# Tuning a nanobody against a Hymenobacter DUF2695 domain-containing protein

The target, a DUF2695 domain-containing protein from Hymenobacter: MLAATEHPRRPTLSPLLRQPQRAALLANLPLTTEQLAELFDYLDQRLSTHSCDDTLGHTRCFAAAQGVAFEPLRQFLSRHGGRCDCAVRAKVQEQYAGIL

The starting binder, a 126-residue nanobody: QVQLVESGGGLVQAGGSLRLSCAASGNLDNVLSMGWYRQTPGSQRELVATIASRIFFKAGNTNYVDSVKGRFTISGDNAKNTVYLQMSSLKPEDTAVYYCNLIKLPPNGHSYYQYWGQGTQVTVSS

Structure prediction before any mutation:
Amino acid sequence: MLAATEHPRRPTLSPLLRQPQRAALLANLPLTTEQLAELFDYLDQRLSTHSCDDTLGHTRCFAAAQGVAFEPLRQFLSRHGGRCDCAVRAKVQEQYAGIL
Amino acid sequence: QVQLVESGGGLVQAGGSLRLSCAASGNLDNVLSMGWYRQTPGSQRELVATIASRIFFKAGNTNYVDSVKGRFTISGDNAKNTVYLQMSSLKPEDTAVYYCNLIKLPPNGHSYYQYWGQGTQVTVSS
Repeated sequence: MLAATEHPRRPTLSPLLRQPQRAALLANLPLTTEQLAELFDYLDQRLSTHSCDDTLGHTRCFAAAQGVAFEPLRQFLSRHGGRCDCAVRAKVQEQYAGIL
Repeated sequence: QVQLVESGGGLVQAGGSLRLSCAASGNLDNVLSMGWYRQTPGSQRELVATIASRIFFKAGNTNYVDSVKGRFTISGDNAKNTVYLQMSSLKPEDTAVYYCNLIKLPPNGHSYYQYWGQGTQVTVSS
């Protein structure tokens, strides 16, 4: 039996209420959803060998390598609580879990 | 020091093809990516395509600006430290100076070094 009661909310929300929340998370992304998933994977790799220095240093390297404009990416991540590389992994990745 | 030497530019008719090459030399430790940018007079350099190291990017290591998707292909030859841009179905709007770009990680891993070639002219006539 799979984890039948994994979500904290019961009863479940209607599909229409979930749809606006999902749509808001996908709106106005400064990069593709594929690139966002790649960013999380990249940060997992980099943070395993070079810890977070309370900046978006690894994220900036990712943006340069992928040709993504950094300032729009920084603003997007900041709005989601990602003001440094470890916060991006801890906070932003969680918000996009199951969507990417 | 890193040196990048582009070649393969020239004049081509619309609908034609060109293949650009960029050979990298010097200290190539920790190259994160290479890529191609282009620029017309009075504008900023625009991304065309990137190819990132599979050491750092396990899935999906290429990226293209929308205007060239399906027409341009970036590829690399690690044995020659060279990247290529195969351009097909060329349009007059593709006329620009094309610059090779290389990104390296420094030892600390939290910023990057960026290097540029001298550029090669691509001119697409109607």

The site spanned two helical stretches of the target, one carrying Tyr42, Gln45 and Arg46 and the other His58, Cys61, Ala64 and Ala65, plus the loop between them. Numbering is sequential along each chain and follows no antibody scheme. All structures and outcomes here were computed, not measured.

## The CDRs along the target's helices

The first variant made the CDR3 swap Ile103Val, where the isoleucine rested on target Ala64. Binding was predicted to be strongly disfavoured relative to the starting design, and no reliable pose emerged. Losing a methyl group may have loosened the fit against the small alanine.

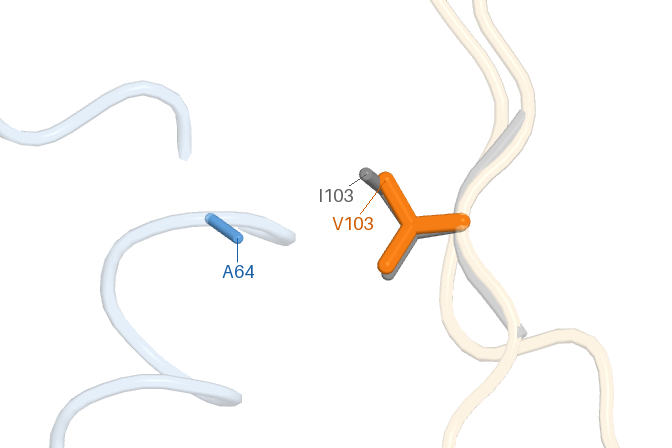
Ile103Val overlaid on the earlier pose, with the old side chain gray, the new one orange and target Ala64 blue. Each close-up shows one of several predicted models, with close polar atoms joined by dashes; some don't hold up in repeat predictions, and the text doesn't count them.

Ile55Val shortened a CDR2 residue whose backbone hydrogen-bonded to target Gln45. This left the predicted interaction about the same, so the starting design remained the running best. Valine kept the bond, as one might expect of a backbone contact. Binder Asn63 lost its hydrogen bond to target Gln35 at no apparent cost.

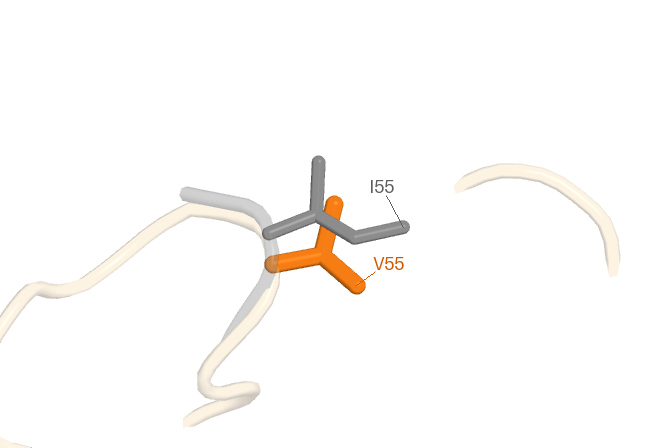
Ile55Val, with no target residue near enough to draw.

Leu32Arg replaced a CDR1 leucine lying against target Cys61 and Ala65. The modelled hold became far looser. The binder could not be placed with confidence, perhaps because a long, charged side chain suited this nonpolar patch poorly.

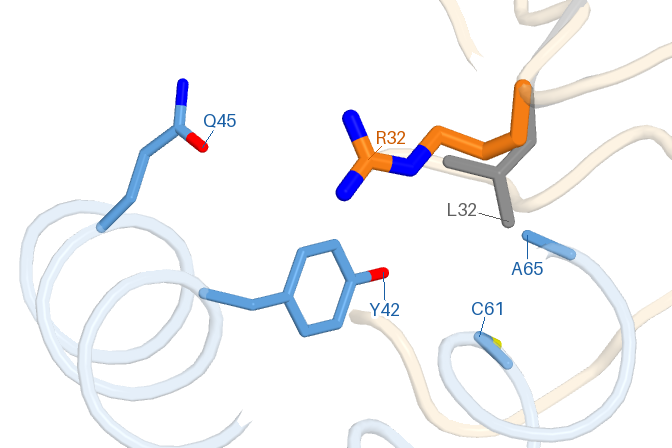
Leu32Arg overlaid on the earlier pose, with target Tyr42, Gln45, Cys61 and Ala65.

Next door, Ser33Gln enlarged a residue that sat against target Ala65. Under this variant, the computed interaction was heavily disfavoured. There was no dependable pose to inspect, but glutamine may have needed more room than the helix surface allowed.

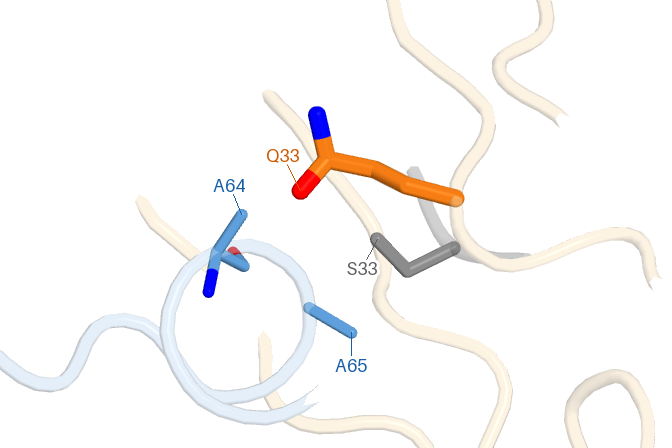
Ser33Gln beside target Ala64 and Ala65.

Thr50Asp, Ile103Ser and Pro107Arg came together. Binder Thr50 had grazed target Ala65, Gln66 and Gly67, the isoleucine had met target Ala64, and the proline had brushed target His50. The trio greatly weakened the predicted interaction and left the pose uncertain. A partly buried charge or lost nonpolar contact could have been responsible, but no single swap could be blamed.

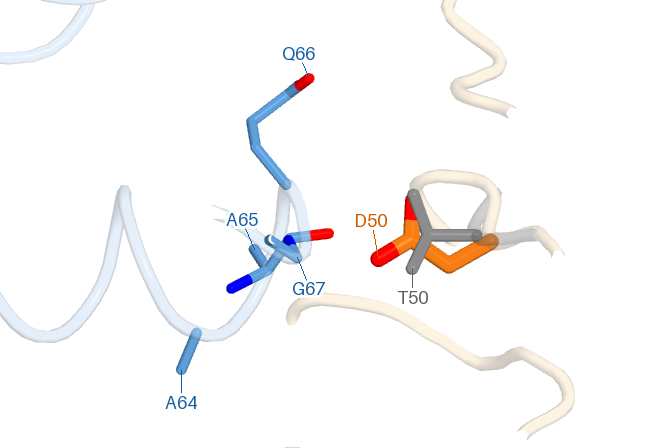
Thr50Asp overlaid on the earlier pose, with target Ala64, Ala65, Gln66 and Gly67.

Thr50Gln changed only that CDR2 threonine, with its light touch on target Ala65 through Gly67. The expected hold was much looser, with no convincing placement. Since glutamine is neutral, crowding near the helix end seemed a plausible cause.

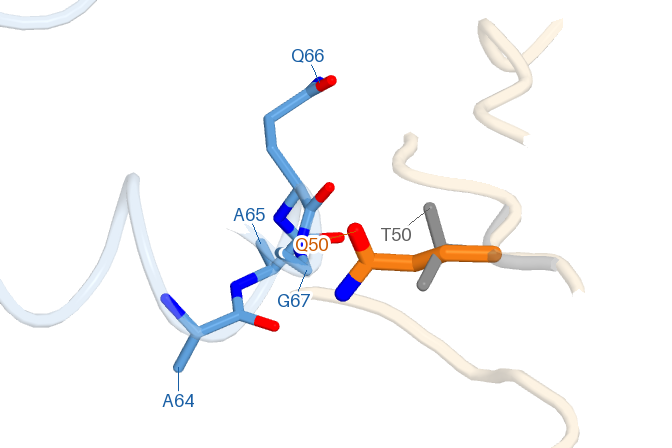
Thr50Gln overlaid on the earlier pose, near target Ala64 through Gly67.

Tyr112Arg replaced a CDR3 ring that lay across target Arg60, Cys61 and Ala64. Binding was predicted to be strongly disfavoured, and the complex was poorly defined. The swap probably gave up a broad packing surface while bringing a positive charge close to the target's arginine.

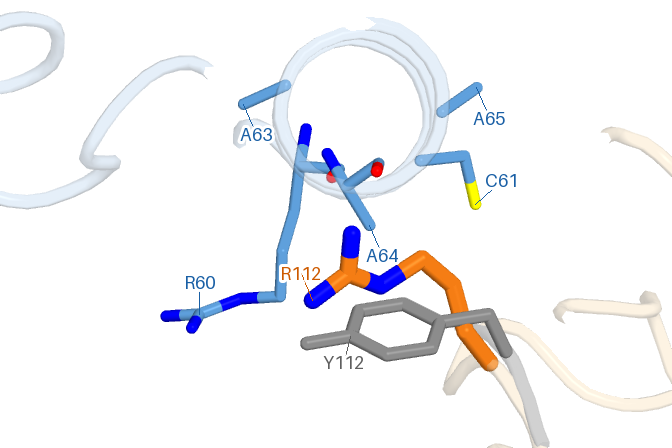
Tyr112Arg overlaid on the earlier pose, with target Arg60, Cys61 and Ala64.

Another variant combined Leu32Asn, Ile55Leu and Tyr112Phe. On the target, the leucine had touched Cys61 and Ala65, the isoleucine's backbone had bonded to Gln45, and the tyrosine had covered Arg60, Cys61 and Ala64. Together the swaps sharply weakened the modelled interaction, and no trustworthy pose remained. The effects of added polarity, altered branching and a missing hydroxyl could not be separated.

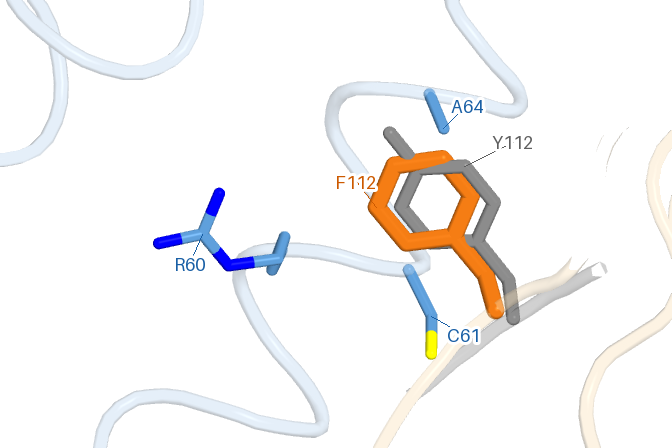
Tyr112Phe overlaid on the earlier pose, with target Arg60, Cys61 and Ala64.

Ser33Ala removed the hydroxyl from the serine facing target Ala65. The predicted hold was about the same, and the swap was not kept. Alanine preserved the contact, binder His110 picked up target Gly57, and binder Asn63 lost its bond to target Gln35. Set beside the glutamine result, this suggested that small size mattered more here than polarity.

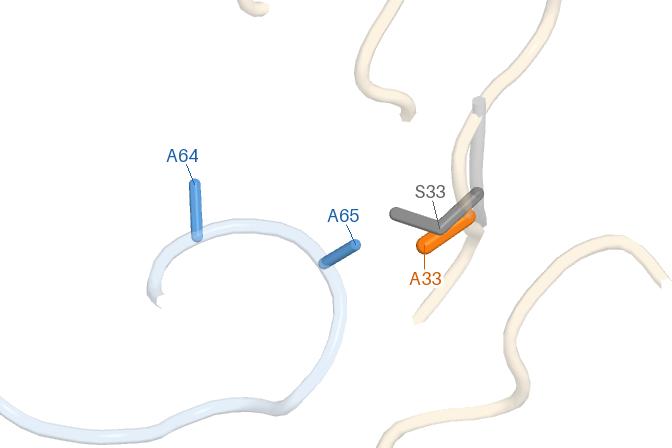
Ser33Ala beside target Ala64 and Ala65.

Val31Ile added a methyl group to a CDR1 residue with no consistent target contact. The computed interaction was heavily disfavoured, with no reliable pose. The contacts did not explain this result. The starting design was still the running best.

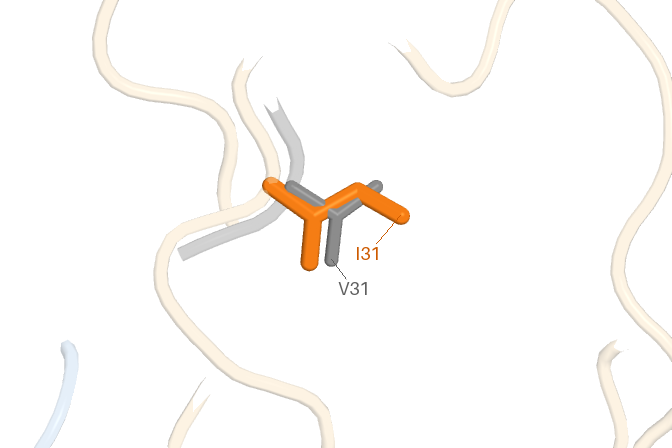
Val31Ile overlaid on the earlier pose, with no target residue near enough to draw.

## CDR3 and the surface around target His58 and Cys61

Ser111Gln lengthened a CDR3 residue that only skimmed target Cys61. It strengthened the predicted interaction, and this variant became the running best. Glutamine made the same glancing contact, so its own contacts offered no clear reason for the gain.

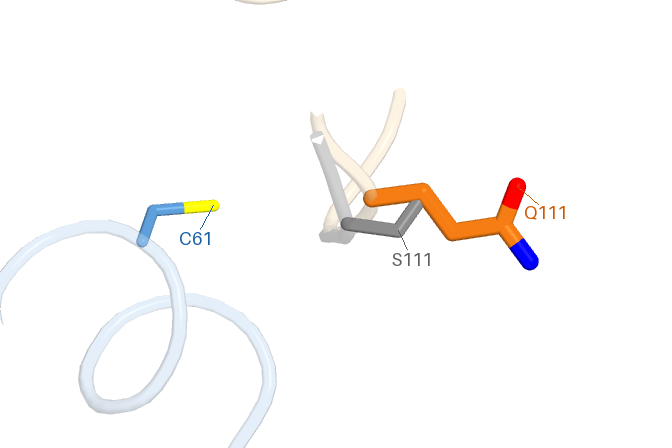
Ser111Gln beside target Cys61.

On that background came His110Tyr. The histidine had nestled against target Asp53, Gly57 and His58, hydrogen-bonding to target His58 and the backbone of target Ser51. The modelled hold became far looser, and the binder had no well-defined position. The larger ring may not have fitted this polar niche with the rest of CDR3 as it then stood.

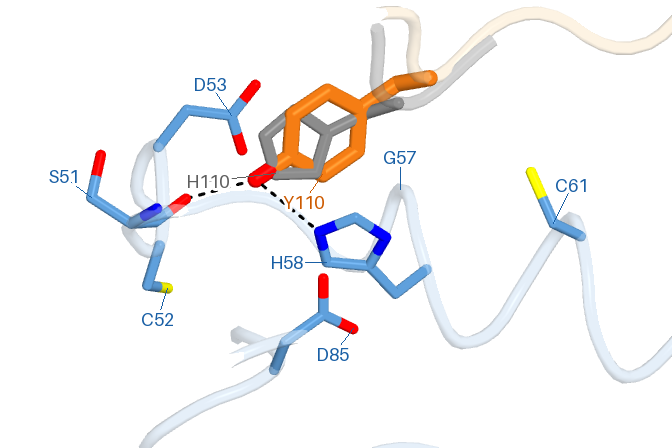
His110Tyr among target Ser51, Asp53, Gly57 and His58.

Ile103Val was tried again, now alongside binder Gln111, with the isoleucine still resting on target Ala64. Predicted binding was essentially unaffected, and the running best stayed. Valine retained the contact. The contrast with its earlier outcome suggested that the cost of a missing methyl depended on the rest of the loop.

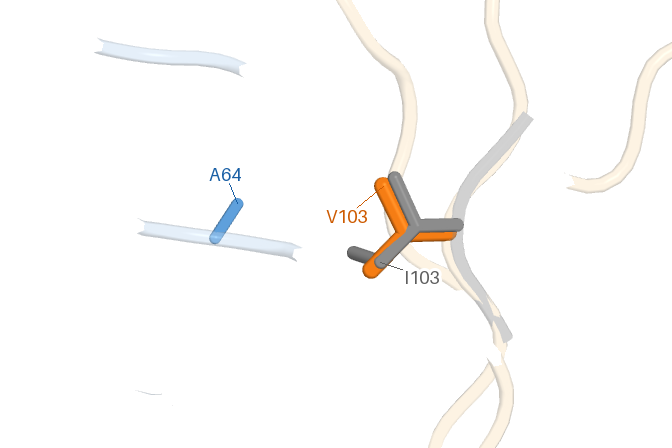
Ile103Val beside target Ala64.

Gln111Glu put a negative charge where glutamine had brushed target Cys61. It left the computed interaction much as it was, so glutamine stayed. Glutamate touched the cysteine just as lightly, suggesting that this peripheral position tolerated either an amide or an acid.

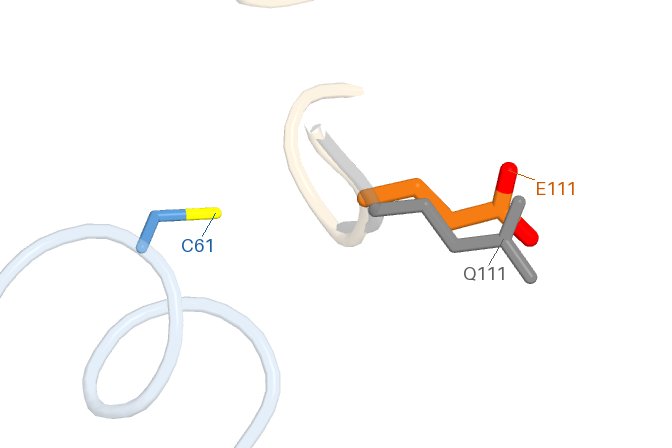
Gln111Glu beside target Cys61.

Ala59Thr, Pro107Gln and His110Ser were made together. In the running best, the alanine grazed target Glu38, the proline's backbone hydrogen-bonded to target His50, and the histidine bonded to target Ser51 and His58. The expected hold was much looser. Threonine still grazed the glutamate, glutamine only brushed target His50, and serine touched target Gly57 and His58 without either of histidine's bonds. The lost CDR3 hydrogen bonds were a likely cause, though no swap was isolated.

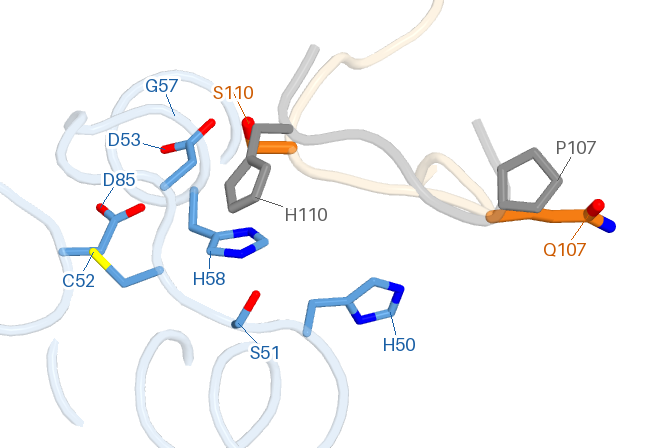
His110Ser and Pro107Gln with target His50, Ser51, Asp53, Gly57 and His58.

Ser33Ala returned with Asn108Gly and His110Phe. The serine had met target Ala65, the asparagine had skimmed target His50, and the histidine had bridged target Ser51 and His58. Binding was predicted to be strongly disfavoured, and no credible pose emerged. Phenylalanine's side chain could not make histidine's hydrogen bonds, and glycine may have made the loop floppier. The alanine was a less likely culprit, having been tolerated alone in the starting design.

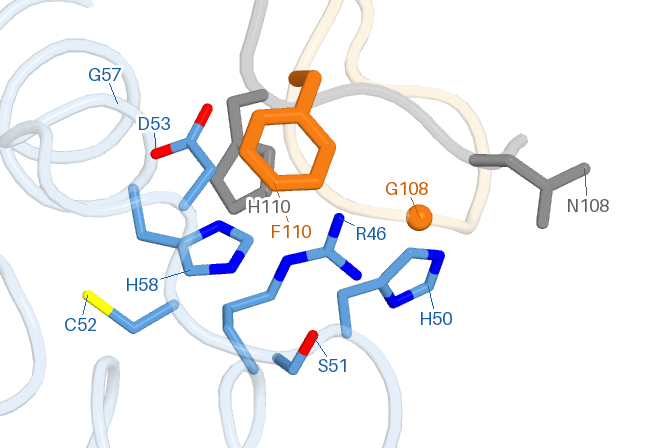
His110Phe and Asn108Gly overlaid on the earlier pose, with target His50, Ser51, Asp53 and His58.

Leu105Asn put a polar amide where a CDR3 leucine had leaned on target Cys61. It strengthened the modelled interaction and joined Ser111Gln in the running best. Asparagine kept the cysteine contact and added a hydrogen bond to target Arg46, while binder Thr50 settled against target Gln66. An amide oxygen can accept a hydrogen bond from arginine, which leucine's side chain cannot, and that probably contributed.

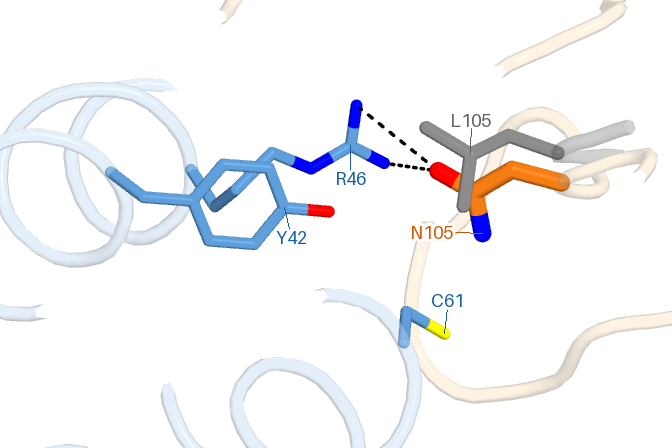
Leu105Asn with target Tyr42, Arg46 and Cys61.

Ile103Val, Gly109Pro and His110Tyr were then combined. The isoleucine had rested on target Ala64, the glycine's backbone had bonded to target His58, and the histidine had bonded to target Ser51 and His58. The predicted hold was tighter, and all three swaps were carried forward.

Valine touched both target Ala64 and Ala65. Proline kept the backbone bond and pressed against target His50 and His58. Tyrosine lay against target His50, Ser51, Asp53 and His58, preserving the bond to that serine's backbone. Meanwhile, binder Leu32 lost its contacts with target Cys61 and Ala65, and binder Pro107 lost its bond to target His50.

Tyrosine had fared very poorly as a single swap, so context probably mattered. The new proline may have stiffened the loop in a shape that accommodated the ring, but binder Val103 and Asn105 also differed from that earlier variant, and the credit could not be assigned.

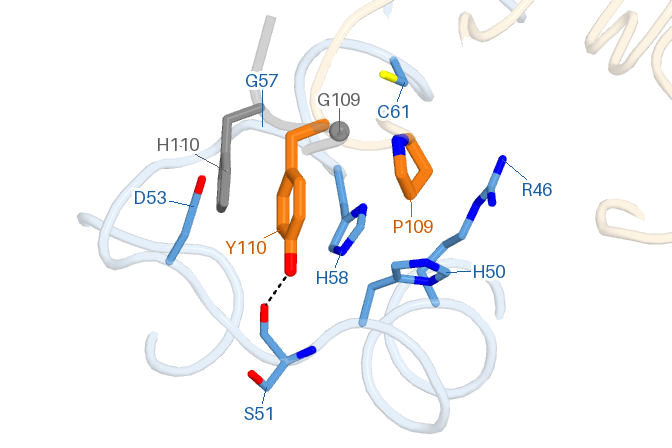
His110Tyr and Gly109Pro with target His50, Ser51, Asp53 and His58.

## The whole interface

That variant was the best overall, with far better predicted binding than the start. It carried Ile103Val, Leu105Asn, Gly109Pro, His110Tyr and Ser111Gln.

Its sequence: QVQLVESGGGLVQAGGSLRLSCAASGNLDNVLSMGWYRQTPGSQRELVATIASRIFFKAGNTNYVDSVKGRFTISGDNAKNTVYLQMSSLKPEDTAVYYCNLVKNPPNPYQYYQYWGQGTQVTVSS

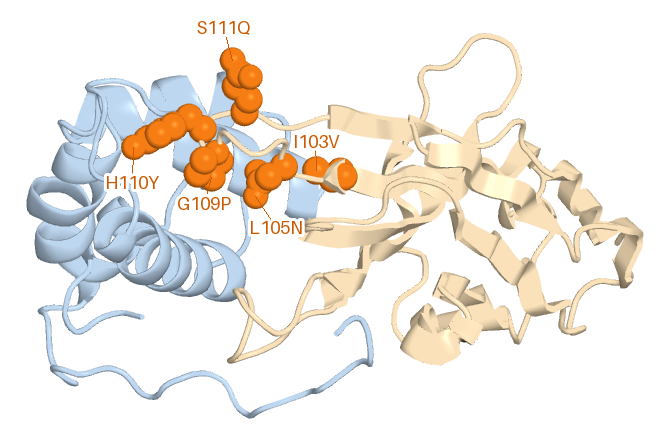
The whole final complex, with the target pale blue, the binder pale orange and side chains that differ from the start as orange spheres.

In this confidently modelled complex, binder Phe56 lay against target Tyr42 and Arg46, and binder Phe57 against target Tyr42, Phe62, Ala65 and Gln66. Binder Leu47 and Asn63 met target Gly67 and Gln66, respectively. The target's first five residues also contacted binder Met34, Ile51, Arg54, Asn61, Thr62 and Asn78. None of these binder positions was swapped, so their importance rested on the structure alone.

Along the helices, the predictions favoured a binder with aromatic rings at 56, 57 and 112, a small residue at 33, and a branched nonpolar residue at 103, where valine suited only some backgrounds. Further along CDR3, they favoured a hydrogen-bond acceptor at 105 facing target Arg46, and glutamine or glutamate at 111. Binder position 110 did best with a ring able to hydrogen-bond to the backbone of target Ser51: histidine, or tyrosine in the company of binder Val103, Asn105 and Pro109. The predictions argued against arginine at binder positions 32 or 112, glutamine at 33 or 50, and isoleucine at 31.